User: The target is a DUF4440 domain-containing protein from Xanthomonadales: MTTRAEILELERAFWQAMVDQQPTKAAALLPEKASMVSMYGVHHFSPAEYVAMAEQGTARVTGFSFSDEEVFFPIDDVAILTYKVRQNFEVDGKPQEMICFDSTTWAKRDGKWLAAAHTETPAQQGKPA

The starting antibody Fv is: VH: QVQLQQSGPELVRPGASVKMSCKASGYNLAGIYIHWVKQRPGQALEWIGMIFPFFEEATLNQKFRGKATLNVDKSSNTAYMQLSSLTSEDSAVYYCARWVLALDYWGQGTTLTVSS VL: DIQMTQSPASLSASVGETVTITCRASENIGNFLTWYQQKQGKSPQLLVYNANNLAEGVPSRFSGSGSGTQFSLKINSLQPEDFGGYFCQHFENASSTFGGGTKLEVK

Structure prediction before any mutation:
């Protein structure tokens, strides 16, 4: 039986792989078709496309902190995680910070949990953290 | 140093099409959105749309759907915009700019004059 | 569609004065408001992003403030190079809107 804590560890493993600049490790948690929905729109990609994009980008995640985490299992093999994230990242060597509301749909296939869909919405607040 | 170099001025007749370029240097275009902006003389900036170069996925302001087409050539690190069915209302300066939390680097602009 | 109303449209001031330009959003946009400077005949340049973060290389006499629907750009002790155009911008949900602009002219 998969628990809330196990889903949270998988999410943290993905974010930690981004911080560690190990995109292949993050991509190992993706199905052949994954999606990202954000203020920039909708993107679909494979693990290989994720790695190529991560290796070509000038932005990288340098830290993260979750809060308000909730996990729901609408069926045994599907977990929906929602949370608030304070993310730190770097563009052109310059540190930036953003607070977002995120969700990830984790789906189990052949005994393995995969991050099928991710949404990220910037938090609307009076000043950035 | 990051730079966006745009193609030179265009003088065209109504009904024609034009394609203008925006060449990036000092960074890899593929991972950062390019936005396109219109400015008629003495007027405010008007957002045309954006493209994510890696996936070549464009999002347009509804006003410019059917008017503007956004493309990239990743091998030459260059973004393109084509404007079709030109009228005098399309006479403007057109900017490209990259988006990192804001439009932090802008091209110098391409002046389009549509004249009969 | 979110409307960005910028005021004043035109402002005359002298070197050394302090001025404030405002931008109003038709609905709550949090802190997703950006300020640009555009000198005559030139492309825009980033001044402030996310309402109150100064871009690299921007003099400290510039400051941004506000959240929700009301935003301000303040310029302390105007310098000759500060005269020109100023625009606000909102970007959210794969869409962008610019304010109508403010022309800052020497008195």
């Amino acid at each position: 039986m998969t628990t809330r804590a196990e889903i949270l560890e998988l999410e943290r493993a993905f974010w930690q792989a981004m911080v560690d600049q190990q995109p292949t490790k993050a991509a190992a948690l993706l199905p052949e078709k994954a999606s990202m929905v954000s203020m920039y729109g909708v993107h679909h990609f494979s693990p290989a496309e994720y790695v190529a994009m991560a290796e070509q980008g000038t932005a990288r995640v340098t830290g993260f902190s979750f809060s308000d985490e909730e996990v729901f299992f609408p069926i045994d093999d599907v977990a929906i995680l929602t949370y608030k994230v304070r993310q730190n990242f770097e563009v052109d060597g310059k540190p930036q910070e953003m607070i977002c509301f995120d969700s990830t749909t984790w789906a189990k296939r052949d005994g393995k949990w995969l991050a099928a869909a991710h949404t990220e919405t910037p938090a609307q607040q009076g000043k950035p953290a | 140093q990051v730079q966006l170099q745009q193609s030179g001025p265009e003088l065209v007749r109504p009904g024609a099409s034009v394609k203008m370029s925006c060449k990036a240097s000092g960074y890899n275009l593929a991972g950062i959105y390019i936005h396109w902006v219109k400015q008629r003389p003495g007027q405010a900036l008007e957002w045309i749309g954006m493209i994510f170069p890696f996936f070549e996925e464009a999002t347009l302001n509804q006003k410019f759907r059917g008017k503007a087409t956004l493309n990239v050539d990743k091998s030459s690190n260059t973004a393109y915009m084509q404007l079709s069915s030109l009228t005098s209302e399309d006479s403007a300066v057109y900017y490209c700019a990259r988006w990192v939390l804001a439009l932090d680097y802008w091209g110098q602009g391409t002046t389009l004059t549509v004249s009969s | 569609d979110i409307q960005m109303t910028q005021s004043p449209a035109s402002l005359s001031a002298s070197v050394g004065e302090t001025v404030t330009i405002t931008c109003r959003a038709s609905e709550n946009i949090g802190n997703f408001l950006t300020w640009y400077q555009q000198k005559q005949g030139k492309s825009p340049q980033l001044l402030v992003y996310n309402a109150n973060n100064l871009a690299e290389g921007v003099p400290s006499r510039f400051s941004g403030s506000g959240s929700g629907t009301q935003f301000s750009l303040k310029i302390n002790s105007l310098q000759p190079e500060d005269f020109g155009g100023y625009f606000c911008q909102h970007f959210e949900n794969a869409s962008s809107t610019f304010g109508g602009g403010t022309k800052l002219e020497v008195k």

Where do they meet?

Advisor: VH covers the target's Tyr40, His43, a helix spanning Glu49 to Gln56, and the region around Asp92. VL meets the target's Met39, Tyr40, Lys94, Gln96 and the tail beginning around Pro122.

Numbering is sequential along each chain. Antibody residues carry VH or VL, and unlabelled residues are the target's. All structures and outcomes here come from computational prediction, not from an assay.

User: VH Tyr33 rests against Tyr40 and hydrogen-bonds to His43. Predict the outcome of VH Tyr33→Phe on complex formation.

Advisor: Complex formation is predicted to be disfavoured, so the starting design remains the incumbent. The candidate has no reliable pose, but Phe lacks the hydroxyl that bonds to His43, which is the likely cost.

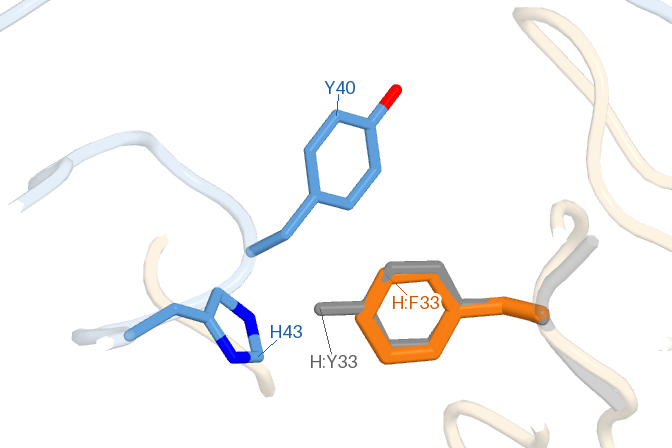
VH Tyr33→Phe beside Tyr40 and His43, with the old side chain gray, the new one orange and target residues blue. Throughout, dashed lines are the polar contacts of just the one model drawn; the text follows the consensus of the predictions, so the two can differ.

User: VH Phe54 lies on Ala52, Met53 and Gln56 of the helix. Does VH Phe54→His favour or disfavour binding?

Advisor: It strongly disfavours predicted binding and is dropped. Its placement is uncertain, but a smaller, more polar ring probably suits the nonpolar Ala52 and Met53 poorly.

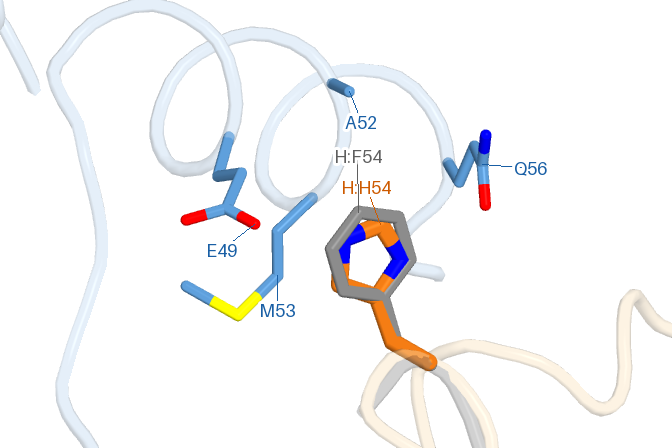
VH Phe54→His laid onto the incumbent's pose, with Glu49, Ala52, Met53 and Gln56.

User: VH Arg98 forms a salt bridge with Asp92. Would you keep VH Arg98→Val or drop it?

Advisor: Drop it; binding is expected to suffer badly. No dependable pose emerges. Val cannot form the salt bridge, and losing the positive charge may also expose repulsion between Asp92 and nearby VH Asp104.

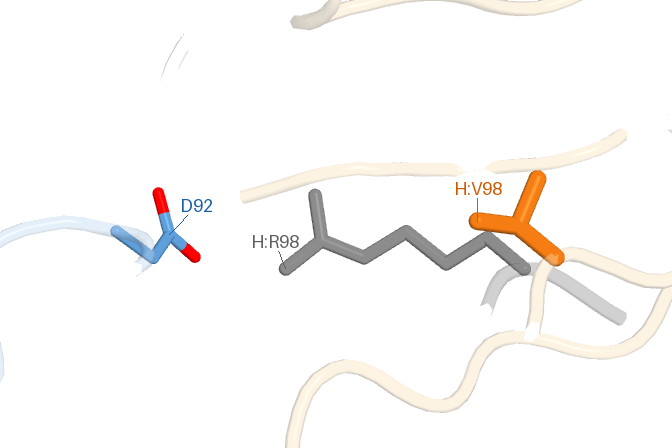
VH Arg98→Val with the target's Asp92.

User: VL Asn93, in CDR-L3, only grazes Met39. Is binding with VL Asn93→Glu stronger or weaker?

Advisor: Neither; it is predicted to be about equal, and the incumbent stays. Glu also just brushes Met39, so the position seems peripheral. A contact appears elsewhere, between VH Tyr27 and Thr58, without evident benefit.

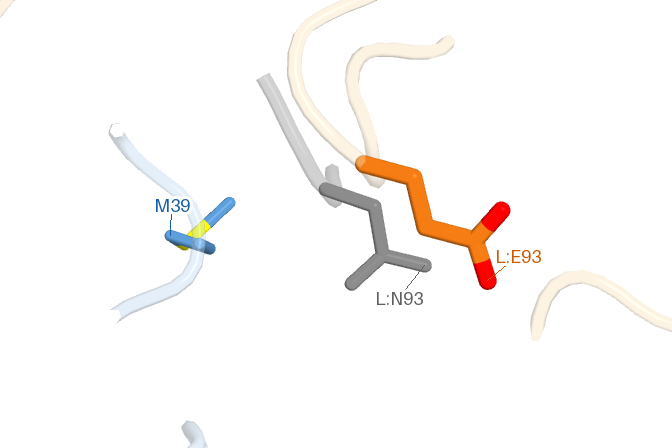
VL Asn93→Glu with the target's Met39.

User: VL Phe91 sits against Met39 and Tyr40. Might VL Phe91→Lys bind more poorly?

Advisor: No; predicted binding is similar, and the incumbent stands. However, the antibody adopts a different pose, in which Lys has no consistent target contact. The tie therefore does not show that Lys can do the ring's job in the original arrangement.

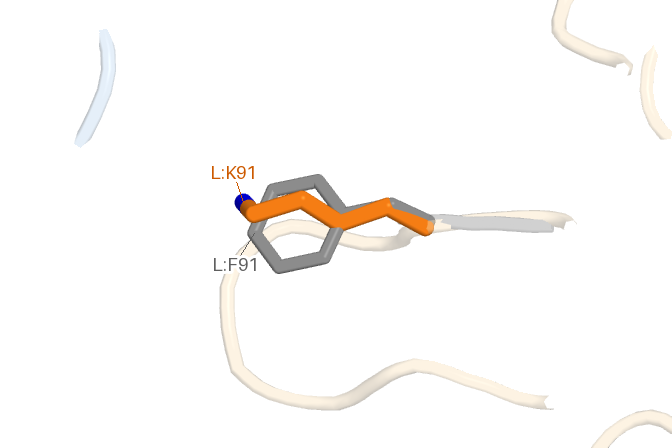
VL Phe91→Lys, with the incumbent laid onto the new pose and no target residue near enough to draw.

User: VL Phe32, in CDR-L1, leans on Pro122 and Gln124. What does VL Phe32→Tyr do to complex formation?

Advisor: Complex formation is predicted to be disfavoured, so Phe stays. The added hydroxyl may crowd the tail or be buried without a partner, though there is no trustworthy pose to confirm either.

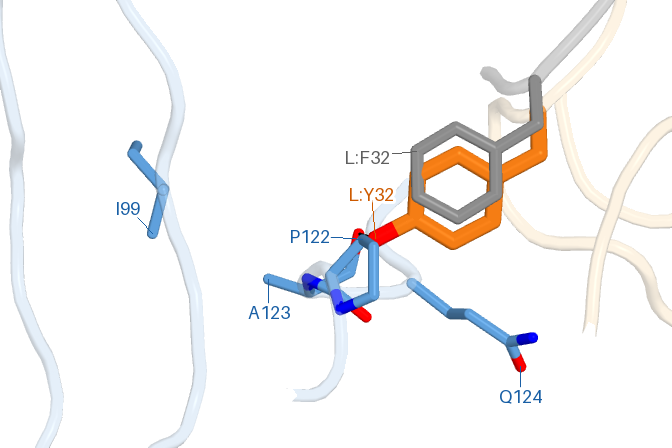
VL Phe32→Tyr with Ile99, Pro122, Ala123 and Gln124.

User: VH Ile32, in CDR-H1, contacts Thr58. Comment on whether VH Ile32→Leu favours or disfavours binding.

Advisor: It favours binding in the prediction, and this candidate becomes the incumbent. Leu makes only glancing contact with Thr58 and Val91, so the contacts do not explain the gain. Moving the side chain's branch point might help the loop settle.

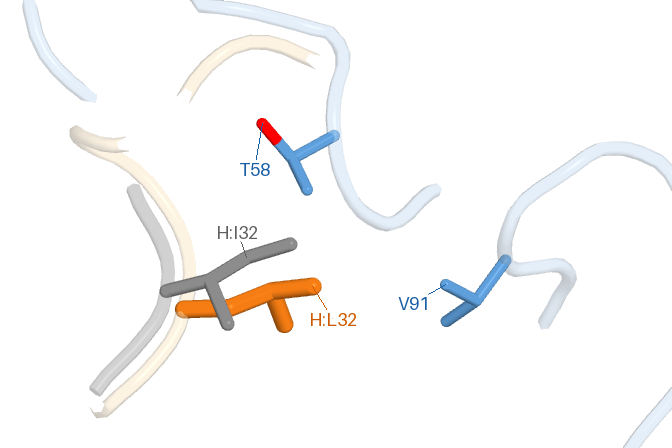
VH Ile32→Leu with Thr58 and Val91.

User: VL Ala94 makes a backbone-to-backbone hydrogen bond with Met39 and touches Tyr40. Would you keep VL Ala94→Asp?

Advisor: Drop it; predicted binding suffers. The candidate cannot be placed with confidence. A carboxylate is plausibly costly where two backbones approach closely and leave little room for water.

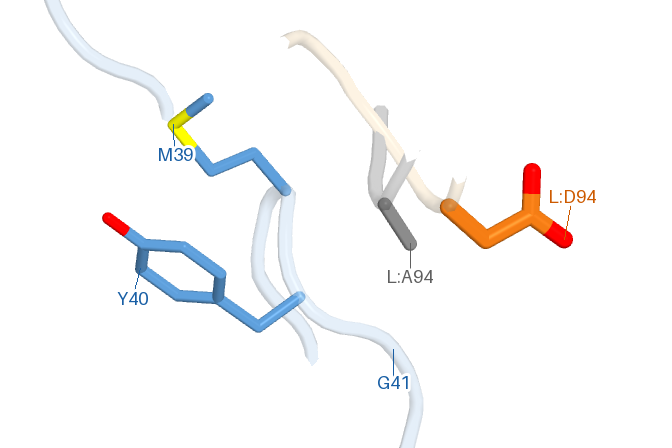
VL Ala94→Asp with Met39, Tyr40 and Gly41.

User: VL Tyr49, a framework residue, scarcely reaches Gln96 in the incumbent. Pick the word for binding with VL Tyr49→Lys: stronger or weaker?

Advisor: Stronger, by a large predicted margin. It joins VH Leu32 in the new incumbent. Lys hydrogen-bonds to Gln96, while VH Leu101 loses its contact with that residue. A flexible side chain ending in an amine probably reaches the glutamine's amide more easily than a rigid ring does.

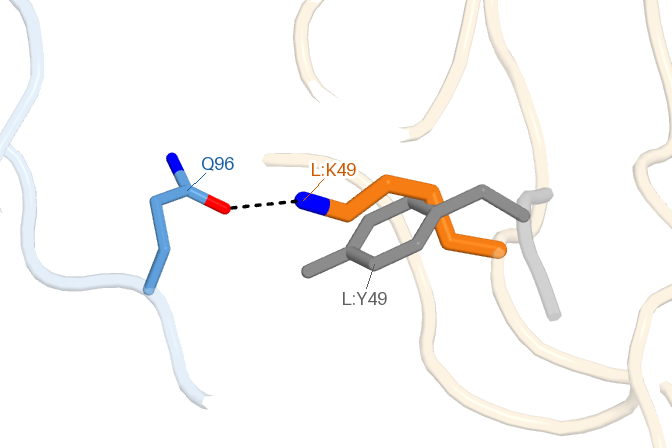
VL Tyr49→Lys with the target's Gln96.

User: VH Phe54 still covers Ala52, Met53 and Gln56. Might VH Phe54→Leu bind more poorly?

Advisor: Yes, much poorer binding is expected, and Phe is retained. Leu touches the same residues, but the hydrogen bond from VH Asn28 to Gln56 disappears. Hydrophobicity alone seems insufficient: the flat ring may both fit the helix and position Gln56 for that bond.

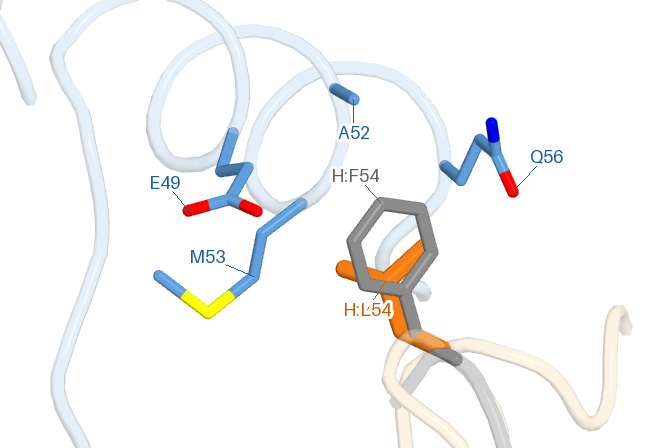
VH Phe54→Leu with Glu49, Ala52, Met53 and Gln56.

User: VH Gly26, in CDR-H1, lightly brushes Asp92. Predict the effect of VH Gly26→Asn on complex formation.

Advisor: It is predicted to leave complex formation essentially unaffected and is not carried forward. Asn finds no lasting target contact, which suggests that it lies outside the working interface.

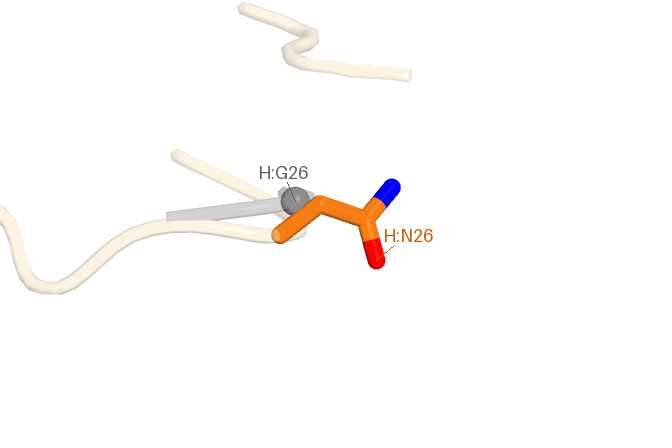
VH Gly26→Asn, with no target residue near enough to draw.

User: VL Ala94 still bonds to the Met39 backbone and rests on Tyr40. Does VL Ala94→Val favour or disfavour binding?

Advisor: It disfavours modelled binding, so Ala stays. Val preserves both interactions, so the contacts offer no explanation. Since Asp also loses ground here, the position may simply prefer a small side chain.

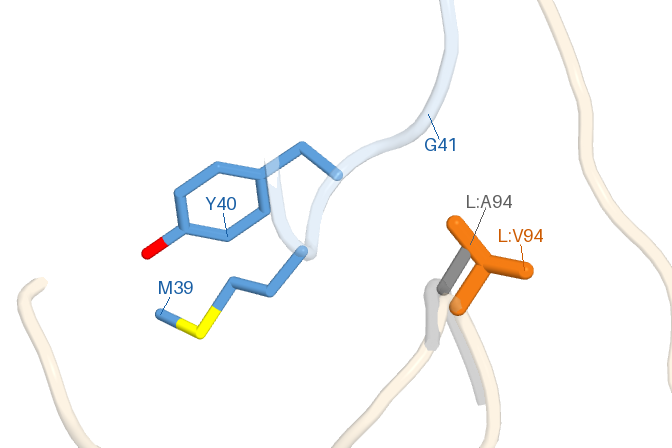
VL Ala94→Val with Met39, Tyr40 and Gly41.

User: VL Ile29, in CDR-L1, has only marginal contact with Gln124. Keep VL Ile29→Leu or drop it?

Advisor: Either way; predicted binding hardly shifts, and the incumbent keeps Ile. Leu skims Gln124 in the same manner, so neither side chain appears to contribute much directly.

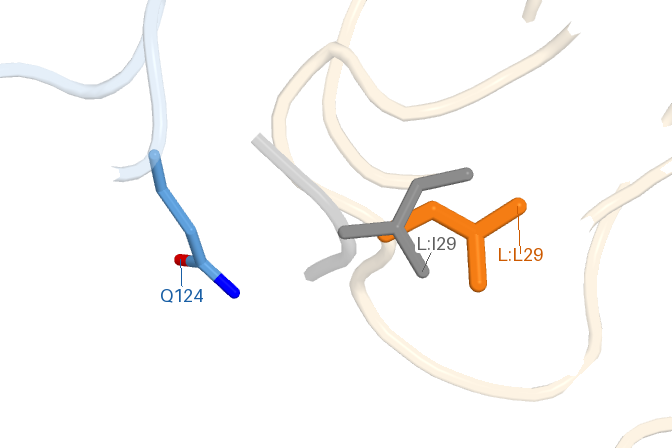
VL Ile29→Leu with the target's Gln124.

User: VH Phe54→Gly removes the ring that meets Ala52, Met53 and Gln56. Is binding stronger or weaker?

Advisor: Weaker, by prediction, so the incumbent holds. Gly retains only a faint touch on Gln56, and the bond from VH Asn28 to Gln56 is again lost. Uncovering the helix is the likely cost, although the contacts do not explain why Gly loses less than Leu.

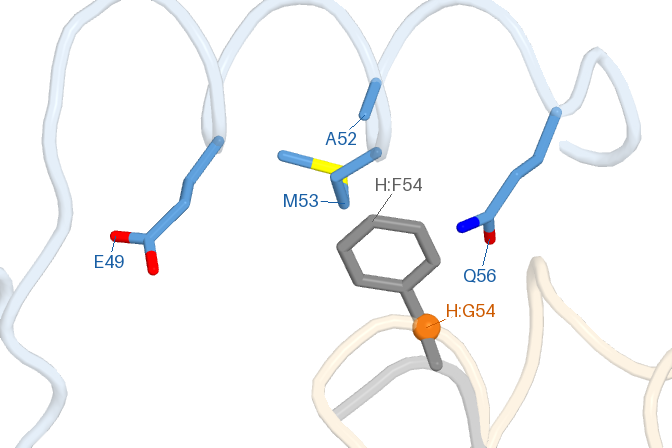
VH Phe54→Gly with Glu49, Ala52, Met53 and Gln56.

User: VL Asn52, in CDR-L2, has no consistent contact with the target. Might VL Asn52→Trp bind more poorly?

Advisor: No; it is expected to bind better, and it enters the incumbent alongside VH Leu32 and VL Lys49. Trp lies against Gly126, Lys127 and Pro128. Its broad indole probably spans a gap to the tail, offering a flat face to the backbone and the proline ring.

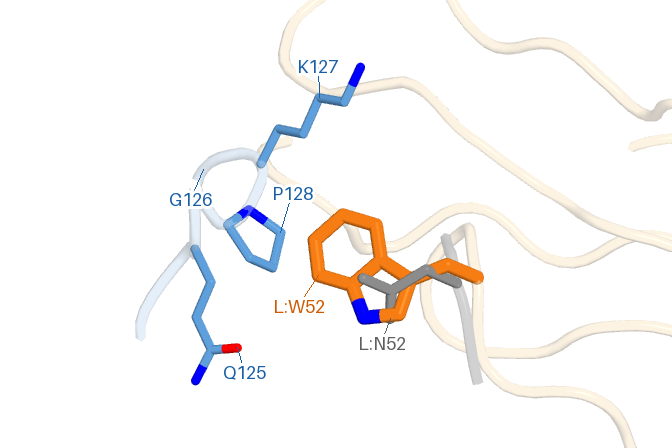
VL Asn52→Trp with Gln125, Gly126, Lys127 and Pro128.

User: VL Trp52 now contacts Gly126, Lys127 and Pro128. Predict how VL Trp52→Leu affects complex formation.

Advisor: Complex formation is predicted to be disfavoured, so Trp stays. Like Asn, Leu makes no sustained target contact. This suggests that reaching the tail takes size and shape as well as hydrophobicity.

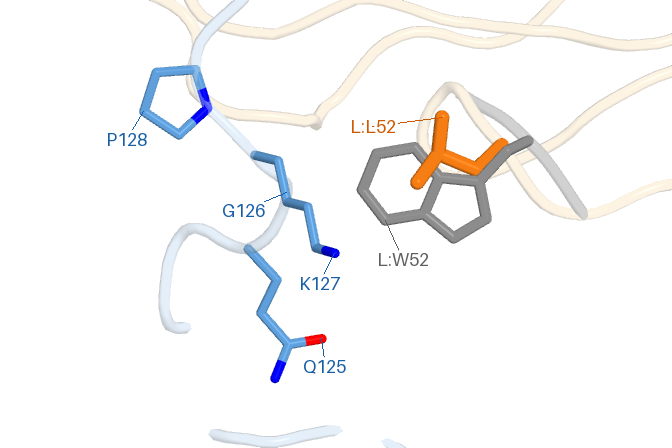
VL Trp52→Leu with Gln125, Gly126, Lys127 and Pro128.

User: Which design is best overall?

Advisor: The incumbent carrying VH Ile32→Leu/VL Tyr49→Lys/VL Asn52→Trp. It is predicted to bind far better than the starting design, and its interface is modelled with confidence.

Its sequence is: VH: QVQLQQSGPELVRPGASVKMSCKASGYNLAGLYIHWVKQRPGQALEWIGMIFPFFEEATLNQKFRGKATLNVDKSSNTAYMQLSSLTSEDSAVYYCARWVLALDYWGQGTTLTVSS VL: DIQMTQSPASLSASVGETVTITCRASENIGNFLTWYQQKQGKSPQLLVKNAWNLAEGVPSRFSGSGSGTQFSLKINSLQPEDFGGYFCQHFENASSTFGGGTKLEVK

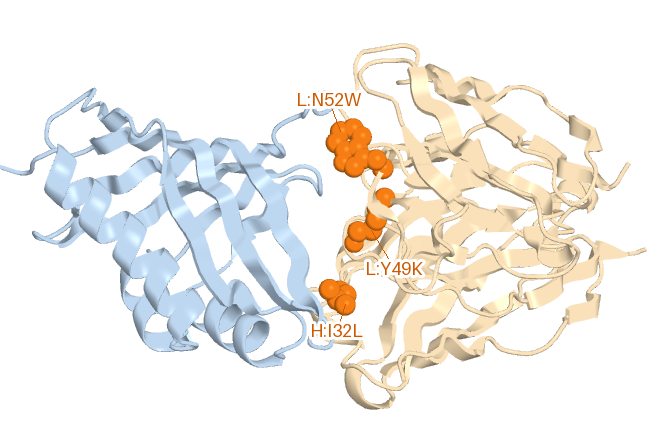
The whole final complex, with the target pale blue, the antibody pale orange and side chains that differ from the start as orange spheres.

User: What does this target want from a binder?

Advisor: The predictions favour aromatic packing supported by specific polar partners: Phe at VH 54 on the helix, Tyr at VH 33 for Tyr40 and His43, and Arg at VH 98 opposite Asp92. VH Trp99 on Tyr40 and VL Glu56 paired with Lys94 also belong to the modelled interface, though no candidate tests them.

They favour Lys at VL 49 as a hydrogen-bond donor for Gln96, and flat rings along the tail, with Phe at VL 32 and Trp at VL 52. Small Ala suits VL 94 beside the Met39 backbone, and Leu is preferred to Ile at VH 32 for reasons that remain unclear.

They argue against replacing the ring at VH 54, shrinking VL Trp52, removing the VH Tyr33 hydroxyl or the VH Arg98 salt bridge, adding a hydroxyl at VL 32, and adding bulk or charge at VL 94. The substitutions tried on the rim, at VH 26, VL 29 and VL 93, make little predicted difference.